# Side-chain choices in a minibinder for restriction endonuclease subunit S

The target was a bacterial restriction endonuclease subunit S.

Target sequence: MRNLKLSYIAKINSLSLSQKDIISDVKYLDTSNLTSNTIENFQYFKMFEDKLPSRAKRKVKQNTILYSTVRPNQKHFGILKNLDFSSILVSTGFCTIDVDEDIADPDFIYYYITQDFMTKKMQGLAEQSTTSYPSITPNDVKNIEINLPNIEVQKKIGKFLSDIEWKIKTNSKINDNLFV

Starting minibinder: PSKEQRKENYFELPEFLGEVTAKFLKEAKDNADAPIEELFAMLMEIMDDAEKQLKEMMERMAQ

Structure prediction before any mutation:
């Protein structure tokens, strides 16, 4: 088992909208619309007809992990799967984390860094912020320490957890008992 | 619904996944020097228990 910083395992905030990007129909995801791996809504813009939100600048791909830097205890995080990534921009309020799949399993890393103890740690850091609201920096995300088992163990754990989450979400009608 | 009924029917997916994840990571850490087949057997026990709990919970919610 290896103890590594997240920045060694992944590229963080590595892909941004540039002047060369042409995305005629933009699907924008802000932090409030992603909670515990569930996307509530996208906001839709036509790049050349509408004014894009000023924060609509981060690009994503398959297995990109999104982690909100604001109020970590609100759990605005998730891992992106099987979307039309070329049309999607996400808020600069997210850190984007693109795991190097030669080193680590992205599902394993997602579930590792979203554990309750980690969320409480990140919230504690956020409460030390000098801003008017609790926030962490990209450097705080880069410095997350991960105890990394061998890749076969990572894939087994990551697949099992992702399969369980999928089962629960596909039975969302059965979850009508959610608190209102 | 009653407080007890709400508690039994109420499910927080991140909390459940976090608990299972913590069990996996603890076993992987505590048994880092074990043969991989033995570690997988321990992980499979955790998986089986988690699947049993999930099945029971889904059956209650389907009623």
């Amino acid at each position: 088992m290896r103890n590594l910083k997240l920045s060694y395992i992944a590229k963080i905030n590595s892909l941004s909208l540039s002047q060369k990007d042409i995305i005629s129909d933009v699907k924008y995801l802000d932090t409030s619309n992603l909670t515990s791996n569930t996307i509530e809504n996208f906001q839709y813009f036509k790049m050349f007809e509408d004014k894009l939100p000023s924060r609509a600048k981060r690009k994503v791909k398959q297995n990109t992990i999104l982690y909100s830097t604001v109020r970590p205890n609100q759990k605005h995080f998730g891992i992106l799967k099987n979307l039309d990534f070329s049309s999607i921009l996400v808020s600069t309020g997210f850190c984007t984390i693109d795991v190097d799949e030669d080193i680590a399993d992205p599902d394993f890393i997602y579930y590792y860094i979203t554990q309750d103890f980690m969320t409480k740690k990140m919230q504690g850091l956020a409460e030390q912020s000098t801003t008017s609201y609790p926030s962490i920096t990209p450097n705080d995300v880069k410095n997350i320490e991960i105890n990394l088992p061998n890749i076969e163990v990572q894939k087994k754990i990551g697949k099992f957890l992702s399969d369980i989450e999928w089962k629960i979400k596909t039975n969302s009608k059965i979850n009508d008992n959610l608190f209102v | 619904p009653s407080k007890e009924q709400r508690k039994e029917n109420y499910f927080e997916l991140p909390e459940f996944l976090g608990e299972v994840t913590a069990k996996f990571l603890k076993e992987a850490k505590d048994n880092a020097d074990a043969p991989i087949e033995e570690l997988f057997a321990m992980l499979m026990e955790i998986m089986d228990d988690a699947e049993k709990q999930l099945k029971e919970m889904m059956e209650r919610m389907a009623q």

Every structure described here, and every gain, loss or lack of change in binding, was estimated by computation rather than measured.

## Around the target's F160, I164 and I168

The first mutant, L17A, shortened a leucine in the binder's first helix that rested against the target's I164 and E165. Compared with the starting design, which served as the reference until a mutant bettered it, L17A was predicted to be strongly deleterious. The mutant could not be placed reliably on the target. Alanine keeps only a methyl group, so it probably left a gap where leucine had covered I164.

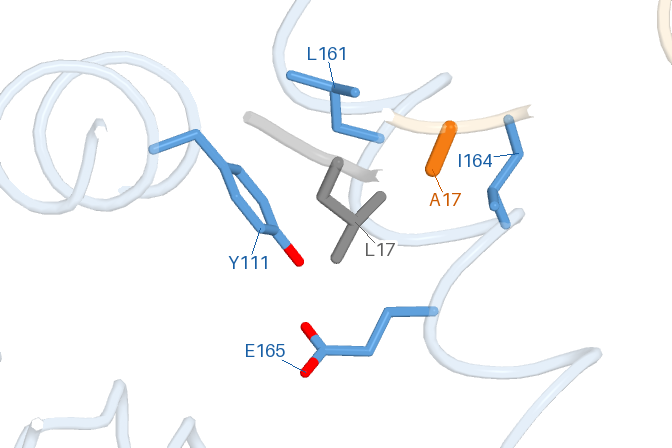
L17A overlaid on the reference pose, with the old side chain in gray, the new one in orange and the target's Y111, L161, I164 and E165 in blue. The close-ups each come from a single predicted structure, whose polar contacts are dashed; the text goes by what most predictions agree on, which may be fewer bonds.

One position earlier, F16L replaced a phenylalanine that also touched the target's I164. The mutation was predicted to be neutral, and the reference stayed as it was. The leucine made no consistent contact with the target, which suggests that the ring's contact with I164 had contributed little.

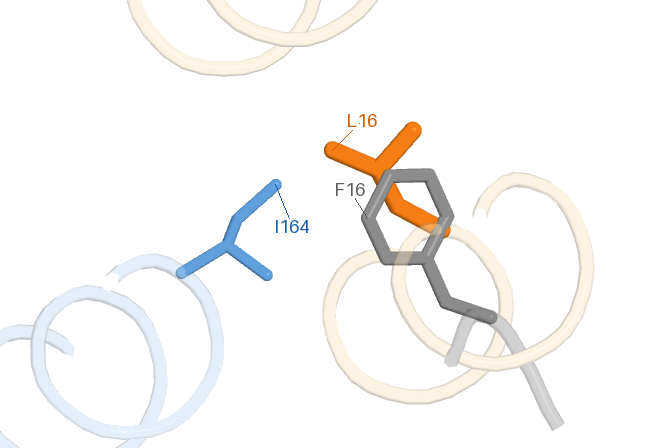
F16L beside the target's I164.

F16W exchanged the same phenylalanine, with its contact to the target's I164, for tryptophan. This was predicted to weaken binding, and no dependable bound structure emerged. Together with the leucine result, it suggests that position 16 can give up some bulk but has trouble accommodating a larger, two-ring side chain.

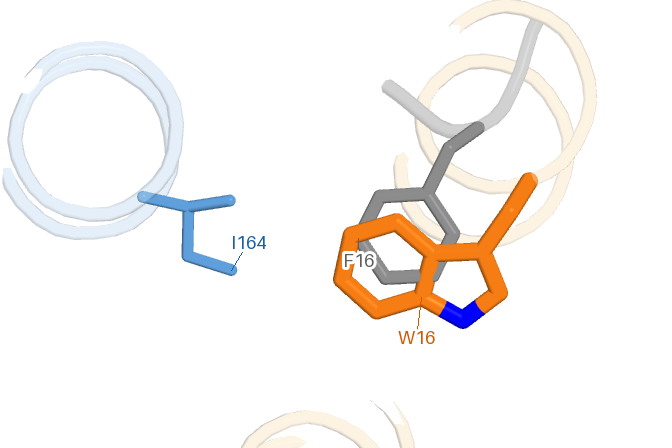
F16W superimposed on the reference pose, next to the target's I164.

On the binder's second helix, A50K put a lysine in place of an alanine that sat against the target's F160. The modelled interaction got much weaker, and the binder's placement became uncertain. Alanine lets a helix lie close to an aromatic ring. Lysine probably needed more room than the site offered, and its charge would be costly to shield from water.

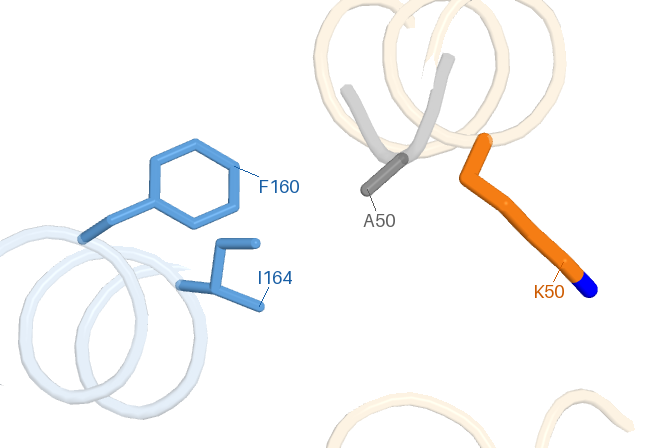
A50K laid over the reference pose, with the target's F160 and I164.

Back on the first helix, L13E changed a leucine that contacted the target's I168 and K169. It was predicted to weaken binding sharply, leaving the starting design as the reference. There was no trustworthy complex to inspect. Although glutamate could in principle pair with K169, the likely problem was replacing a hydrophobic partner for I168 with a charged group that prefers water.

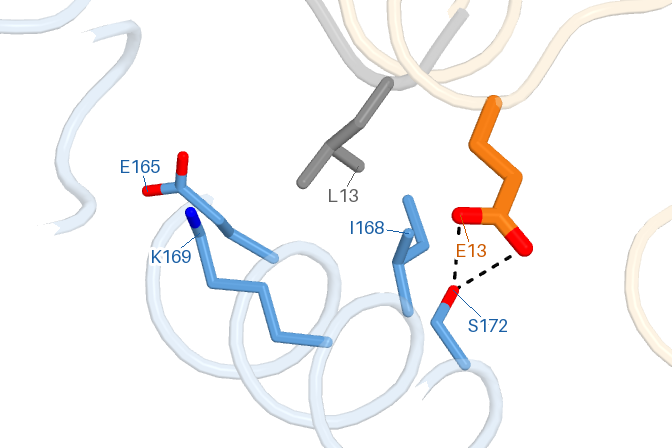
L13E near the target's E165, I168, K169 and S172.

## Along the first helix

F24L altered a binder phenylalanine that lay against a hydrophobic cluster on the target, formed by I157, F160 and L161. The modelled interaction got much stronger, and this mutant became the reference.

Leucine kept all of those partners. Elsewhere, the binder's K29 now reached the target's N147, and the binder's M47 reached the target's I157. One plausible reading is that the rigid ring had been too bulky, and that a smaller, branched side chain let both helices settle better against the target. Two residues can touch the same neighbors and still differ greatly in fit.

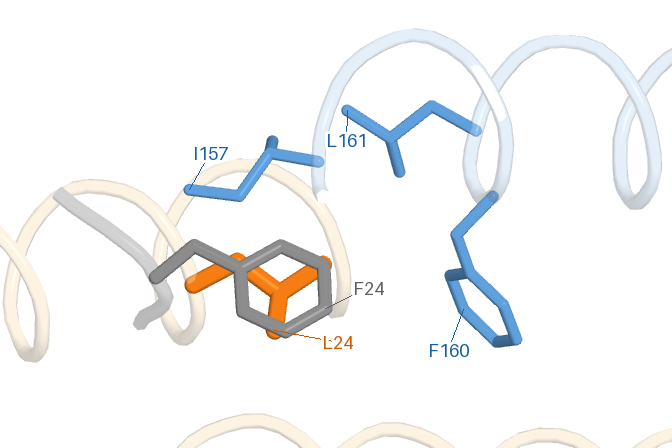
F24L with the target's I157, F160 and L161.

With F24L in place, P14R replaced a first-helix proline that had no lasting contact with the target. The mutation was predicted to be beneficial and was carried forward, so the reference now held F24L and P14R.

The arginine lay against the target's loop residue S36 and formed a salt bridge with its E165. A turn away, the binder's Y10 gained contacts with the target's I168 and S172. Proline lacks the backbone NH needed for a helical hydrogen bond, so the gain could have come from a more regular helix, from the new side-chain contacts, or from both.

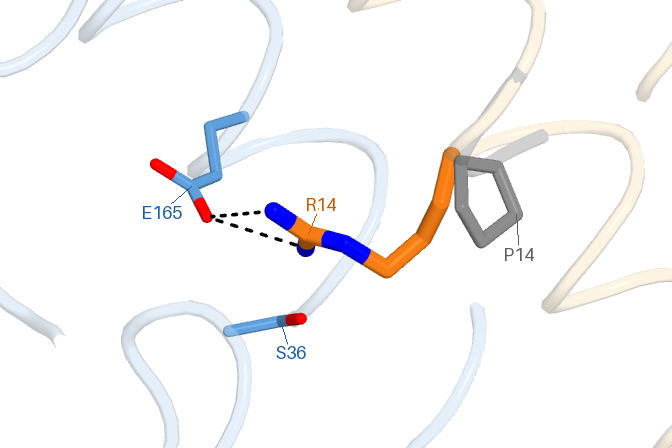
P14R with the target's S36 and E165.

Near the binder's N-terminus, R6K swapped out an arginine that only grazed the target's N175, D176 and L178. Predicted binding was essentially unchanged, and the mutation was not kept. Lysine leaned on N175 and hydrogen-bonded to its backbone, while the binder's K29 lost touch with the target's M1. A hydrogen bond at the rim of an interface competes with water, which may be why this one brought no net benefit.

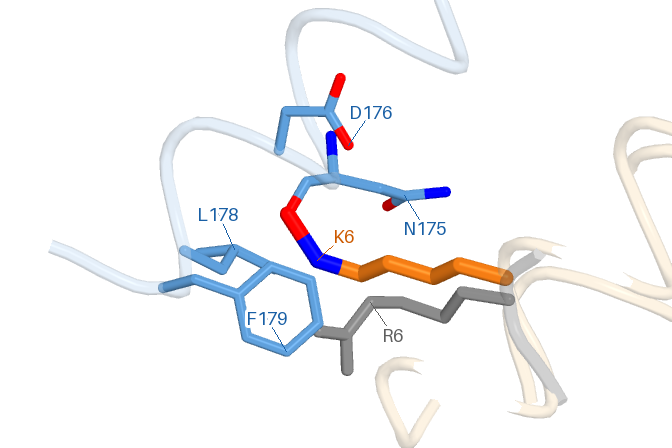
R6K alongside the target's N175, D176, L178 and F179.

## Along the second helix

F40M changed a binder phenylalanine that touched the target's E152, V153 and K156. It was predicted to be neutral, so the reference retained F40. Methionine met the same residues. This patch, a valine flanked by charged side chains with nonpolar stems, seemed to accept a flexible hydrophobic chain as readily as a ring.

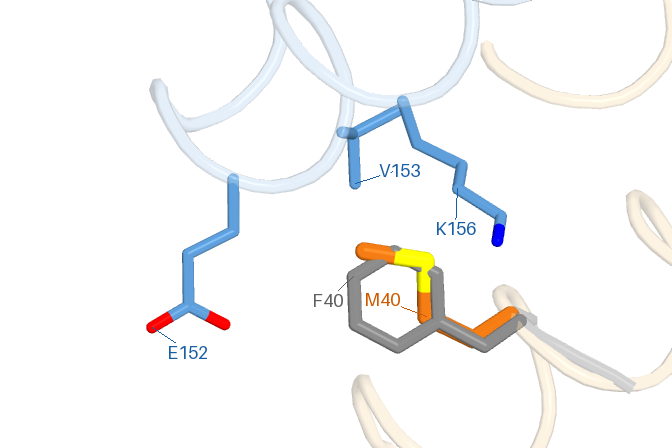
F40M against the target's E152, V153 and K156.

E51L replaced a binder glutamate that lay on the target's F160 and made a salt bridge with its K167. The modelled interaction held steady, and the reference did not change. Leucine preserved the F160 contact without the salt bridge, and the binder's K29 parted from the target's M1. Either the charge pair was worth little, or a more hydrophobic neighbor for F160 made up for it.

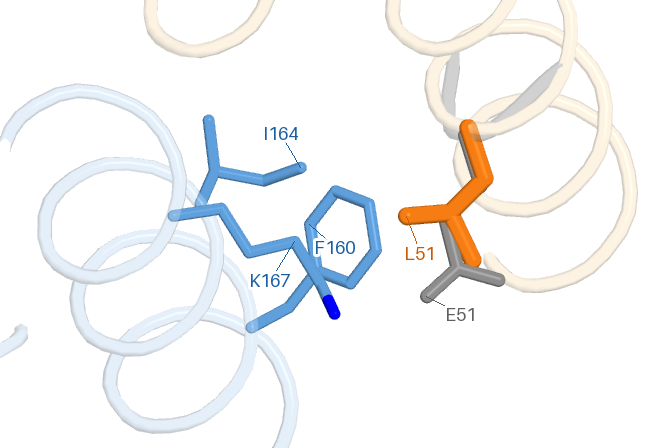
E51L with the target's F160, I164 and K167.

A turn further on, L54Y introduced tyrosine where the binder's leucine contacted the target's I164 and K167. The predicted effect was neutral, and leucine stayed. Tyrosine touched only K167, and the binder's M58 lost its contacts with the target's K167 and I168. The contacts do not explain why these losses had no apparent cost.

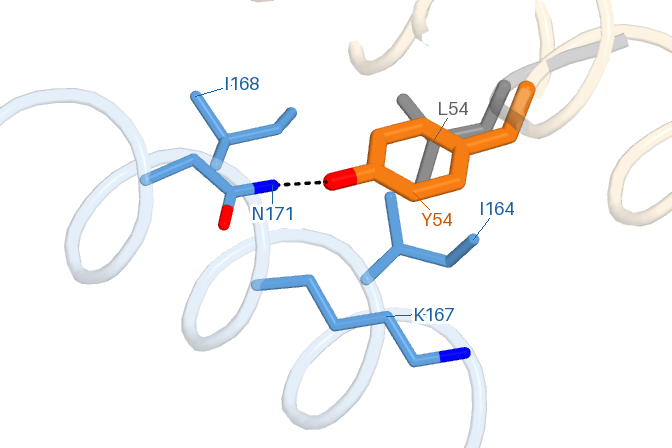
L54Y near the target's I164, K167, I168 and N171.

M58K placed a charge toward the end of the second helix, where methionine touched the target's K167, I168 and N171. It was predicted neither to strengthen nor to weaken binding, and was set aside. Lysine retained only the contact with N171. This end of the helix is probably open enough for a charged tip to remain in water.

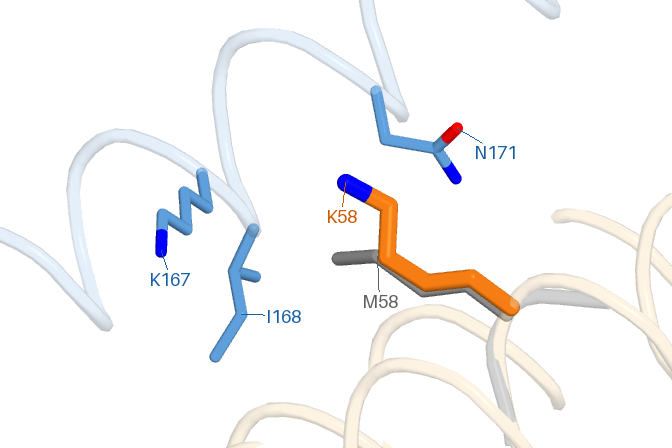
M58K beside the target's K167, I168 and N171.

## Opposite the target's E165

R14M returned to the binder's position 14, replacing the arginine that touched the target's S36 and paired with its E165. Predicted binding stayed about level, so the reference kept arginine.

Methionine lay against the target's E165, I168 and K169, and several other contacts shifted. The binder's Y10 traded the target's S172 for K169, while its L13 and L17 picked up the target's I174 and L161, respectively. The binder's T21 lost the target's Q115, and its M58 lost the target's K167. Since an uncharged residue did as well as arginine, the salt bridge appeared dispensable. The earlier gain more likely reflected what the two share: a long side chain, and a backbone better suited to a helix than proline's.

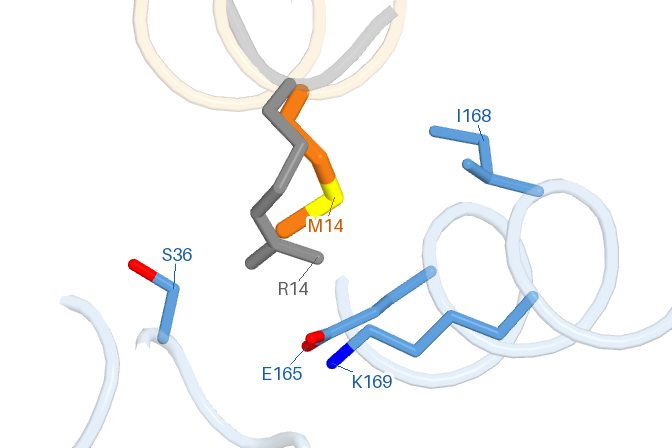
R14M with the target's S36, E165, I168 and K169.

## The binder's outer and inner faces

K52A trimmed a second-helix lysine that made no regular contact with the target. The change was predicted to be neutral and was not adopted. Alanine did not engage the target either, as might be expected of a position facing away from it. At the edges of the interface, the binder's R6 gained a contact with the target's N175, and the binder's K29 lost the target's M1.

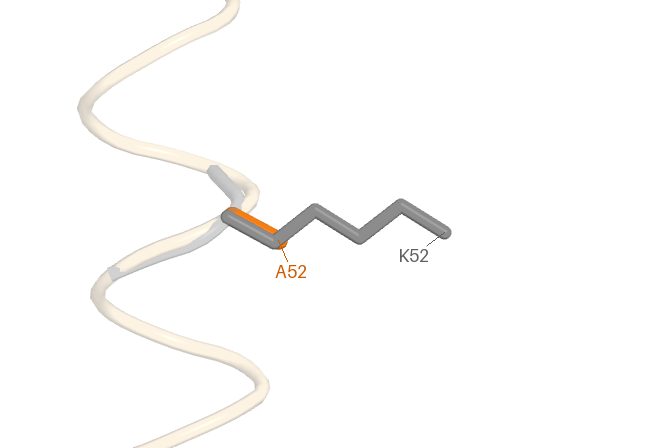
K52A, with no target residue near enough to be drawn.

M47F put a ring in place of a second-helix methionine that spanned the target's K156, I157 and F160. The modelled interaction was about as strong as before, and methionine remained in the reference. Phenylalanine touched K156 and F160 but not I157, while the binder's R6 gained contacts with the target's N175 and F179. Either large hydrophobic residue seemed able to cover this surface.

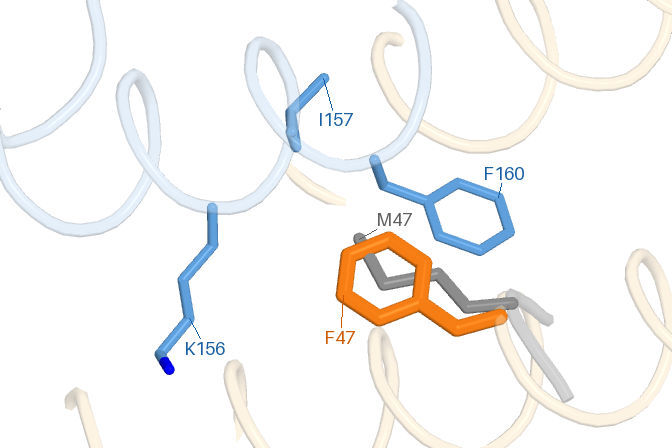
M47F against the target's K156, I157 and F160.

T21M lengthened a first-helix threonine that sat among the target's Y111, Q115 and L161. It was predicted to be deleterious and was not carried forward. Methionine reached the same residues, but a turn away the binder's L25 lost its contact with the target's I157. The longer side chain may have propped this stretch of helix away from the target.

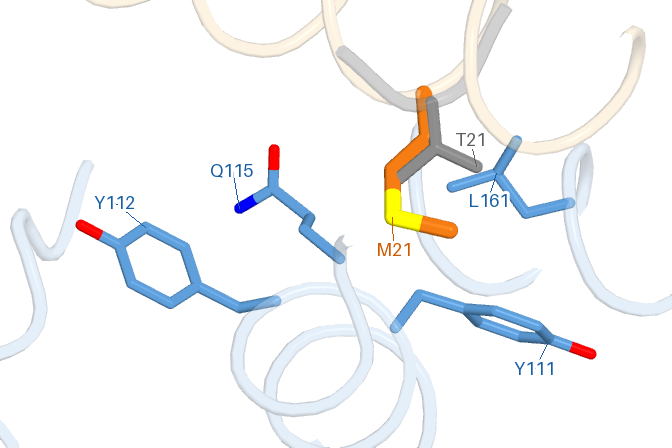
T21M among the target's Y111, Y112, Q115 and L161.

## The whole interface

The best design overall carried F24L and P14R, and was predicted to bind much more strongly than the starting minibinder.

Final sequence: PSKEQRKENYFELREFLGEVTAKLLKEAKDNADAPIEELFAMLMEIMDDAEKQLKEMMERMAQ

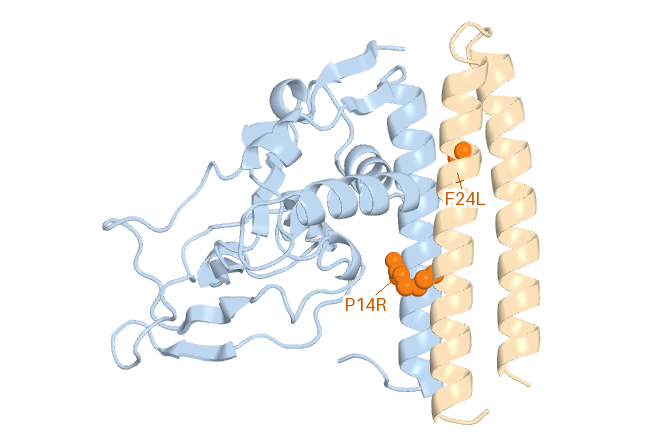
The final complex, with the target in pale blue, the binder in pale orange and the side chains from F24L and P14R as orange spheres.

The predictions favor a binder that lays two helices along the target's hydrophobic stripe of V153, I157, F160, L161, I164 and I168. On the binder's first helix, leucines at 13, 17 and 24 appear to carry the interface. Close to them, compact residues are preferred, with threonine at 21 facing the target's Y111, Q115 and L161, and alanine at 50 facing its F160. At binder position 14, the models favor a long, helix-compatible residue such as arginine or methionine over proline.

Much of the second helix looks more permissive. Binder positions 40 and 47 accepted either methionine or phenylalanine, and 51, 54 and 58 each tolerated a change in chemistry, though none of these swaps improved predicted binding. The salt bridges to the target's E165 and K167 could each be exchanged for nonpolar contact.

The changes the predictions advise against are shrinking the binder's L17 to alanine, putting an acidic residue at 13 or a long charged one at 50, and using bulkier side chains where space seems limited: tryptophan at 16, methionine at 21 or phenylalanine at 24. Along the hydrophobic stripe, they favor uncharged side chains sized to the room available.